Target, the lactose-specific IIA component of the phosphotransferase system (PTS) from Bacillota: MICFQIISSSGAAKSSYIEAMRYARKFDFEKAEELIEEGKKEYLKAHEAHSELIYKETNGEKIDFSLILMHAEDQLMAADNFRLICEENISILKLVKDLK

Starting antibody Fv: VH: QVQLVQSGAEVKKPGSSVKVSCKASGYTFTDYEIEWVRQAPGQGLEWMGIIFTSRGFADYNQRFKGRVTITADESTSTAYMELSSLRSEDTAVYYCARGARPYSLIPALWGQGTLVTVSS VL: DIVMTQTPLSLSVTPGQPASISCRSSQSLLRSTGYNYLHWYLQKPGQSPQLLIYEADKRFSGVPDRFSGSGSGTDFTLKISRVEAEDVGVYYCMQADWDSVTFGQGTKLEIK

This is the structural model for those sequences.
Amino acid sequence: MICFQIISSSGAAKSSYIEAMRYARKFDFEKAEELIEEGKKEYLKAHEAHSELIYKETNGEKIDFSLILMHAEDQLMAADNFRLICEENISILKLVKDLK
Amino acid sequence: QVQLVQSGAEVKKPGSSVKVSCKASGYTFTDYEIEWVRQAPGQGLEWMGIIFTSRGFADYNQRFKGRVTITADESTSTAYMELSSLRSEDTAVYYCARGARPYSLIPALWGQGTLVTVSS
Amino acid sequence: DIVMTQTPLSLSVTPGQPASISCRSSQSLLRSTGYNYLHWYLQKPGQSPQLLIYEADKRFSGVPDRFSGSGSGTDFTLKISRVEAEDVGVYYCMQADWDSVTFGQGTKLEIK
């Protein structure tokens, strides 16, 4: 269940960041910023779920290697990467708007 | 129109298996998880499990002790729940459900339900 | 497993009057993110469940504003400010923790 929560909240964060970039491309930076904040809230849920998994391992629970665990780890990292890309794209688009 | 349409009612004998289908339409099947919930006659709701339709990963309520298998067929946009070693207390309406938005684990859109009756 | 306890189990209300349903959990549903993982459903007679309130106090799209949710931690409340005939059915609270998903036993709402 924890891996499902990581994957789900990571996916929700990624979707918010992608939508934010779509609004920023239209120079609607207010809507883009709202969507970034929604994405960060979903990312925090994913990070909390991941922290629970780490807590279980450090308290002696054996966490077996599995494909769903690998997928949860890669989706969490992907969500944070999309945040960074989104923030850089918005910075670039603000410069583009200033040149027009 | 977004829909989840389930297979028809079934009557089964104790010890047998049942496989209920849930066909999705009106949206991209692999963007949403599918959850299964059952309701015994006159009783409350019981969560059975969940599947990530894009990768086929499933997780289950431990109360079923490995009797439940949840699968998905992306090519037909259909999820399945199979319950084995049926007992009379497995008589229930079985629902499939998905979230309101992609990657939501909160069931919001429900199928019509499938009555499964287990009797000798 | 987290036990979800609803009170009352049955409720008769005159149309236009308020109604209040309590849900208590055996463990806190408040996470470090500040969110409560508690949801409310209505199952009308002969129908599938429908989502009313998610994350304790957020109204789902299309749900009338006479429905509201409140509470945190272990103690949660669903309120209907003015009960209408269409509100008849069984109300359930639901939680999703790290290891389980459980529903309350249900509260049947009837019109006097």

The modelled site was almost entirely helical. The heavy chain covered the target's N-terminal stretch from Met1 to Ala12, together with Leu67, Ile68 and His71. The light chain met target Ile2 and Gln5 and the surface around Lys45, Glu48 and Glu52. Residues are numbered sequentially along each chain, not by an antibody scheme. All structures and effects on binding were computational predictions, not measurements.

The heavy-chain mutation L105F, in CDR-H3, was predicted to impair binding relative to the starting design. Leu105 had rested against target Gln5 and Ser8, whereas the phenylalanine design could not be placed reliably on the target. A rigid ring may have fitted poorly beside these polar residues, but there were no dependable contacts to confirm this. Leucine was retained.

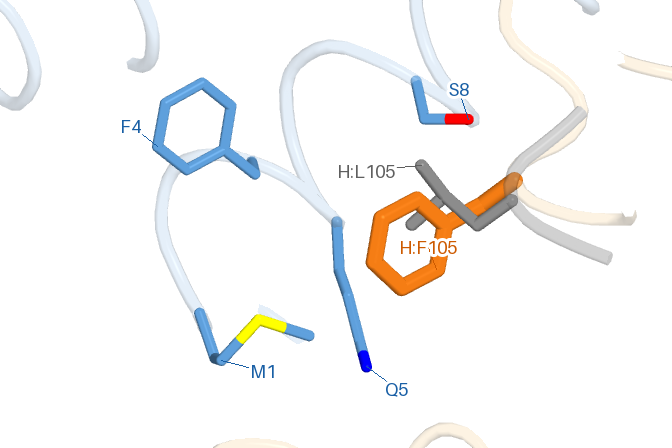
Heavy-chain L105F is shown with the old side chain in gray, the new one in orange, and target Met1, Phe4, Gln5 and Ser8 in blue. Dashes in these pictures mark polar contacts in a single prediction; the discussion ignores those that don't recur across predictions.

Computed binding went down with heavy-chain Y103R, in the same loop. Tyr103 had lain over target Ser8, Gly11 and Ala12, with its backbone hydrogen-bonded to Ser8. Such small residues leave a flat patch on a helix, which probably suited a ring better than a flexible, charged side chain. The arginine design gave no trustworthy binding geometry and was set aside.

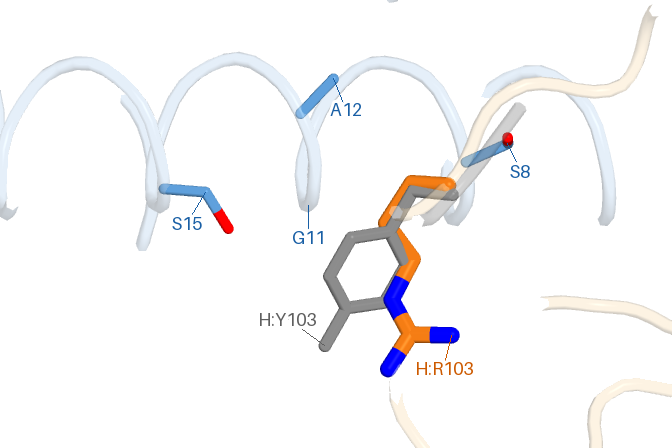
Heavy-chain Y103R is shown with target Ser8, Gly11, Ala12 and Ser15.

A design carrying heavy-chain F57L, in CDR-H2, ranked lower than the start. Phe57 had packed against target Leu67, Ile68 and His71, a largely nonpolar patch that leucine may have covered less fully. The new complex was too uncertain for its contacts to be read, and the starting sequence remained the working design.

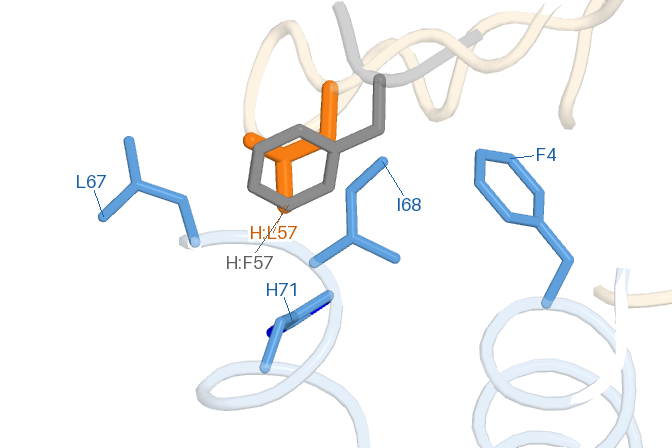
Heavy-chain F57L appears beside target Phe4, Leu67, Ile68 and His71.

Light-chain A96N, in CDR-L3, was predicted to improve binding. Ala96 had only grazed target Gln5, whereas Asn96 formed a backbone hydrogen bond to it. Because the bond involved the backbone, the benefit may have come from a small adjustment of the loop. Light-chain Thr33 also gained contact with target Lys45 and lost its backbone hydrogen bond to Glu48. This became the working design.

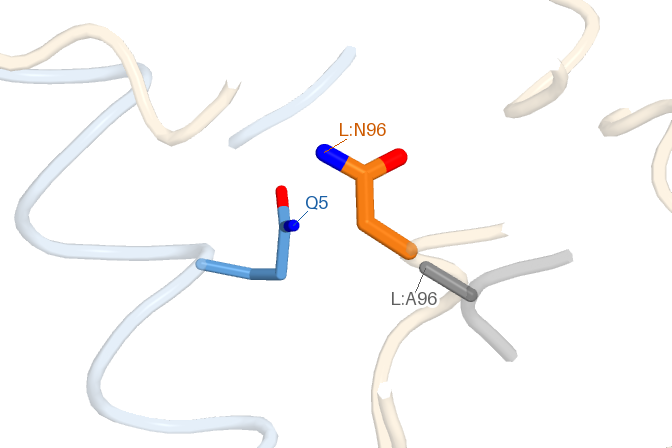
Light-chain A96N is shown with target Gln5.

On that background, computed binding went up with heavy-chain F52L in CDR-H2. Both phenylalanine and leucine packed against target Phe4 and Ile7, so the contacts did not explain the difference. The smaller side chain may simply have settled more easily on this hydrophobic surface. The mutation was carried forward.

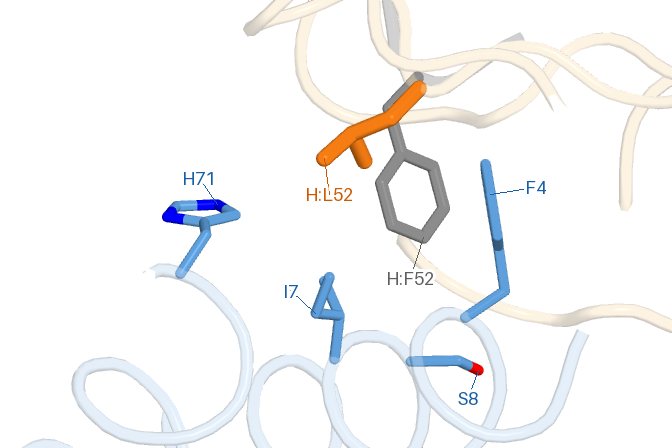
Heavy-chain F52L is drawn with target Phe4, Ile7, Ser8 and His71.

Heavy-chain D59Y in CDR-H2 and L105R in CDR-H3, introduced together, were predicted to stabilize the complex. Asp59 had hydrogen-bonded to the backbone of target Met1 and touched Phe4, and Tyr59 packed against both. Leu105 had by then lain against target Phe4, Gln5 and Ser8, whereas Arg105 hydrogen-bonded to Gln5 and stayed on Ser8.

Elsewhere in the heavy chain, Glu33 gained a hydrogen bond to target Ser8, Arg101 a salt bridge to target Glu19, and Pro102 contact with target Ser15. Heavy-chain Trp47 left target Met1, and backbone hydrogen bonds were lost from heavy-chain Tyr103 to target Ser8 and from light-chain Trp98 to target Ile2. Both mutations entered the working design, although this comparison could not divide the credit.

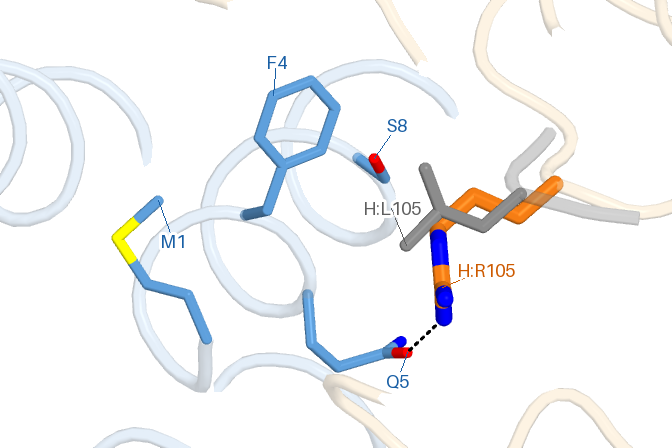
Heavy-chain L105R is shown with target Met1, Phe4, Gln5 and Ser8.

The design combining heavy-chain R55K and F57L, both in CDR-H2, was predicted to bind worse. Lys55 still touched target His71 but lacked the hydrogen bond that arginine had made to it. Leu57 reached target Ile68 but no longer Leu67 or His71. Light-chain Thr33 gained a hydrogen bond to target Glu48, while heavy-chain Arg101 lost its salt bridge. Either mutation could have been responsible, and neither was kept.

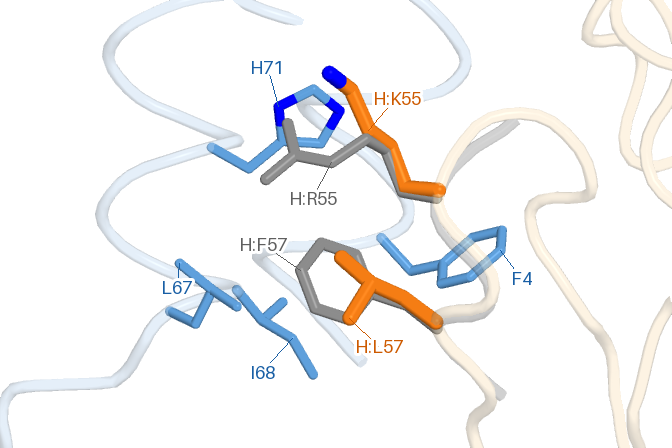
Heavy-chain R55K and F57L appear with target Phe4, Leu67, Ile68 and His71.

Computed binding went down sharply with heavy-chain R105L, which restored leucine while leaving Tyr59 in place. Simple packing replaced the hydrogen bond to target Gln5, and the antibody shifted on the target. Heavy-chain Glu33, Arg101 and Pro102 lost the interactions they had gained with target Ser8, Glu19 and Ser15. This comparison isolated Arg105 as an important contributor, probably because its long, hydrogen-bonding side chain helped position the surrounding loops. Arginine stayed.

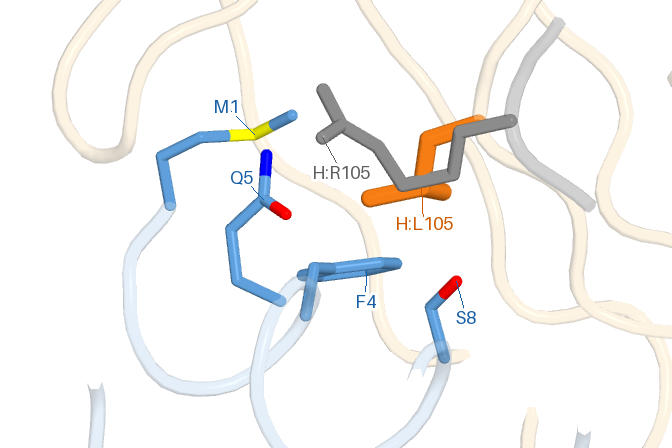
Heavy-chain R105L is drawn with target Met1, Phe4, Gln5 and Ser8.

Heavy-chain Y103N ranked far lower than the working design. Tyrosine had covered target Ser8, Gly11 and Ala12, but asparagine lay against target His47 on a different part of the surface. The same interactions of heavy-chain Glu33, Arg101 and Pro102 disappeared. Together with the arginine result at this position, this suggested that a broad ring was needed to seat CDR-H3 on the flat patch.

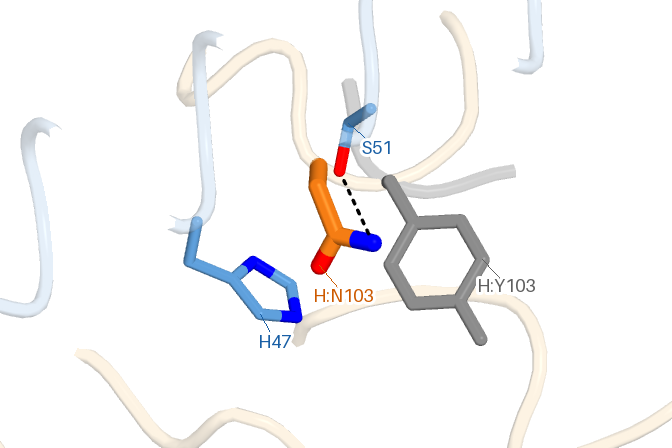
Heavy-chain Y103N is shown near target His47 and Ser51, with the old binder superimposed on the new pose.

The heavy-chain CDR-H2 pair I50E and F57Q was predicted to destabilize the complex substantially. Glu50 touched target Phe4, as isoleucine had, but brought a charge to a nonpolar contact. Gln57 met target Phe4 and Ile68 and gave up Leu67 and His71. Light-chain Thr33 gained hydrogen bonding to target Glu48, and the salt bridge to target Glu19 was lost. Burying polar groups against hydrophobic residues was a plausible cost, though the two effects were not separated. The pair was discarded.

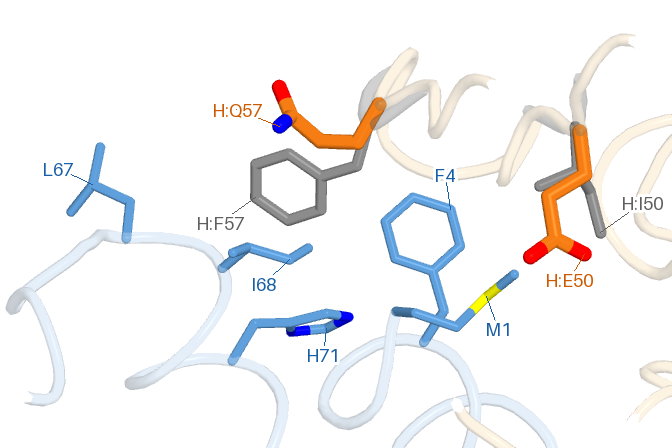
Heavy-chain I50E and F57Q are shown with target Met1, Phe4, Leu67, Ile68 and His71.

With light-chain W98T in CDR-L3, the antibody was predicted to bind much worse. Trp98 had spanned two helical segments of the target, contacting Ile2 and Gln5 on one and Glu48, Ala49 and Glu52 on the other. Threonine merely brushed target Met1, Ile2, Gln5 and Glu52, and was presumably too small to fill the space. Light-chain Arg31 gained a salt bridge to target Glu52, while heavy-chain Arg101 lost its own. Tryptophan was retained.

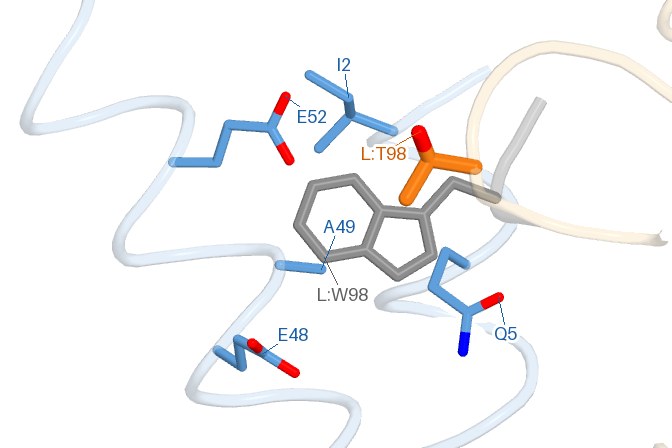
Light-chain W98T appears with target Ile2, Gln5, Glu48, Ala49 and Glu52.

Heavy-chain R101N, in CDR-H3, was predicted to impair binding. Arg101 had paired with target Glu19, whereas the shorter, neutral asparagine made no persistent contact with the target. Loss of reach and positive charge was the likely cause, and the working design was unchanged.

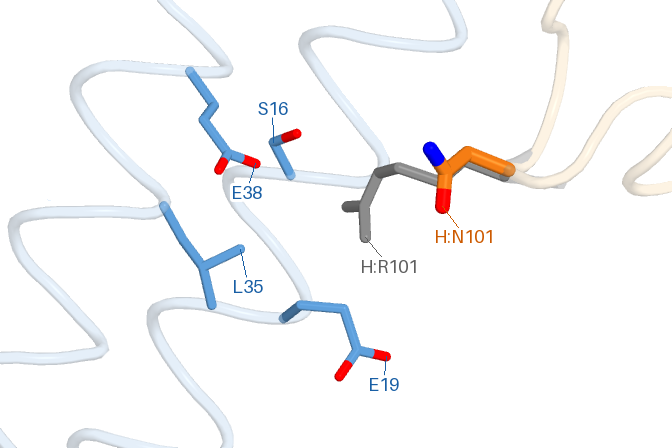
Heavy-chain R101N is drawn with target Ser16, Glu19, Leu35 and Glu38.

The heavy-chain F57V design ranked far lower. Valine touched only Ile68 of the target patch that phenylalanine had covered, leaving Leu67 and His71, although light-chain Thr33 gained a hydrogen bond to target Glu48. Every design with leucine, glutamine or valine here had ranked lower, consistent with a need for a ring wide enough to span the patch. Phe57 remained.

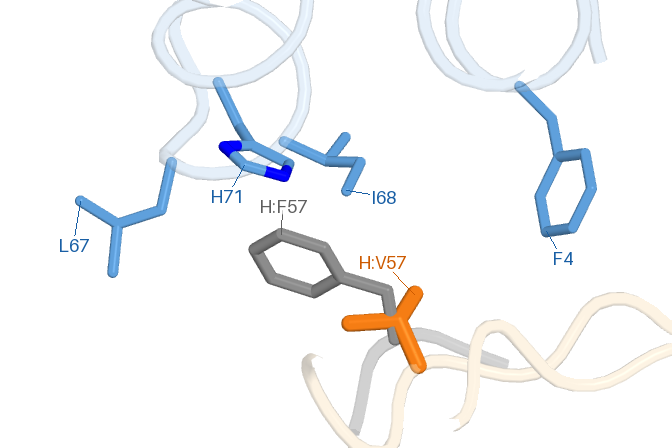
Heavy-chain F57V is shown with target Phe4, Leu67, Ile68 and His71.

Heavy-chain E33F, in CDR-H1, was predicted to improve binding. Glu33 had touched target Phe4 and hydrogen-bonded to Ser8, and Phe33 packed against both. Heavy-chain Trp47 returned to target Met1, heavy-chain Tyr103 regained its backbone bond to target Ser8 but left Ala12, and light-chain Thr33 hydrogen-bonded to target Glu48. Heavy-chain Leu52 lost contact with target Phe4, and the salt bridge to target Glu19 disappeared. Replacing a carboxylate with a ring beside Phe4 apparently outweighed these losses, and the mutation joined the working design.

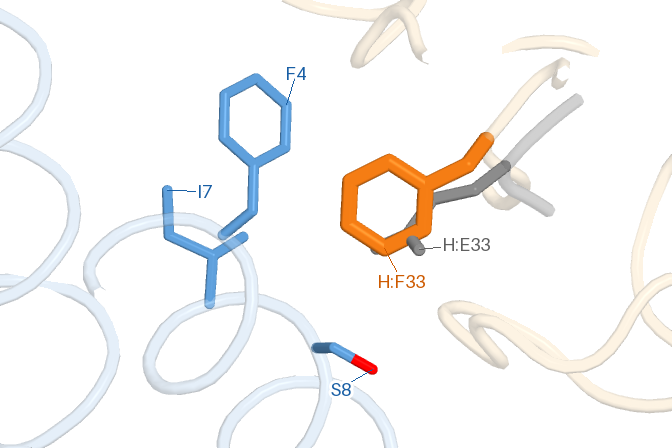
Heavy-chain E33F appears beside target Phe4, Ile7 and Ser8.

Computed binding went down with heavy-chain R55G. Arg55 had both packed against target His71 and hydrogen-bonded to it, while glycine made no lasting contact. Heavy-chain Phe33 gained contact with target Ile7, but heavy-chain Phe57 also lost hold of His71. Arginine, which was kept, may therefore have supported the neighboring ring as well as engaging the histidine itself.

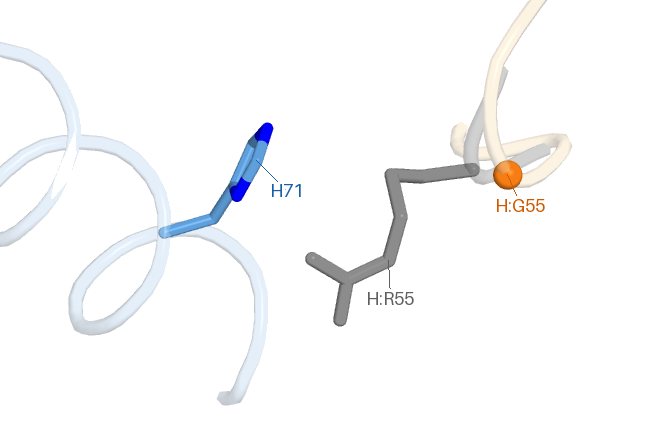
Heavy-chain R55G is shown with target His71.

The heavy-chain reversion Y59D left computed binding essentially unchanged. Like tyrosine, aspartate packed against target Met1 and Phe4, and it added a hydrogen bond to the Met1 backbone. Light-chain Trp98 regained its backbone bond to target Ile2, while heavy-chain Pro102 left target Ser15. These changes may have offset one another, and the result supported Arg105 as the main source of the earlier paired gain. Tyr59 stayed in the working design.

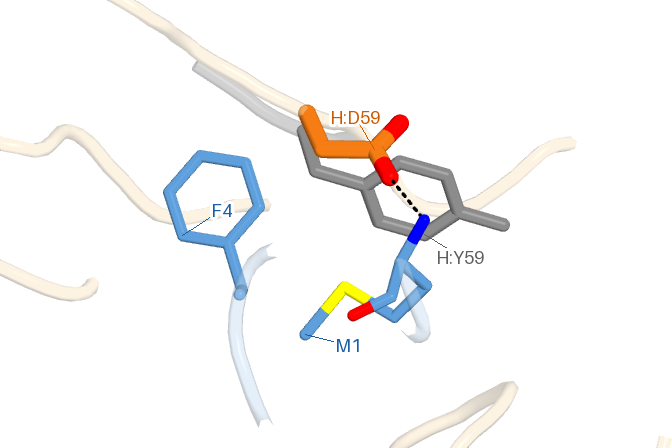
Heavy-chain Y59D is drawn with target Met1 and Phe4.

The best design overall carried heavy-chain E33F, F52L, D59Y and L105R with light-chain A96N. It ranked far higher than the start, and its interface was predicted with confidence.

Final design: VH: QVQLVQSGAEVKKPGSSVKVSCKASGYTFTDYFIEWVRQAPGQGLEWMGIILTSRGFAYYNQRFKGRVTITADESTSTAYMELSSLRSEDTAVYYCARGARPYSRIPALWGQGTLVTVSS VL: DIVMTQTPLSLSVTPGQPASISCRSSQSLLRSTGYNYLHWYLQKPGQSPQLLIYEADKRFSGVPDRFSGSGSGTDFTLKISRVEAEDVGVYYCMQNDWDSVTFGQGTKLEIK

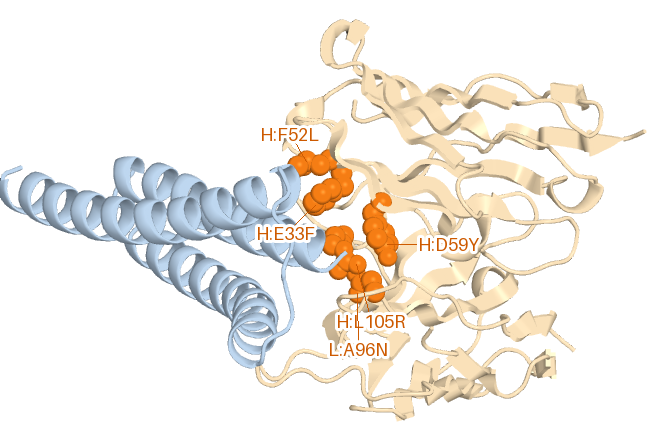
The whole final complex is shown with the target in pale blue, the binder in pale orange, and side chains that differ from the start as orange spheres.

The predictions favored a binder that surrounded target Phe4 and Ile7 with hydrophobic side chains, here heavy-chain Phe33, Ile50 and Leu52, with leucine preferred to phenylalanine at position 52. They favored large aromatic residues on the broader surfaces: heavy-chain Phe57 across target Leu67, Ile68 and His71, heavy-chain Tyr103 over target Ser8 and Gly11, and light-chain Trp98 between the helices. Target Gln5 and His71 were best served by long hydrogen-bond donors, heavy-chain Arg105 and Arg55 respectively.

Asparagine was preferred to alanine at light-chain position 96, and arginine to asparagine at heavy-chain position 101, although neither was among the final contacts. Heavy-chain position 59 accepted tyrosine or aspartate. The predictions argued against replacing the aromatic anchors with smaller or more polar residues, removing the side chain at heavy-chain position 55, or placing a purely hydrophobic residue at heavy-chain position 105.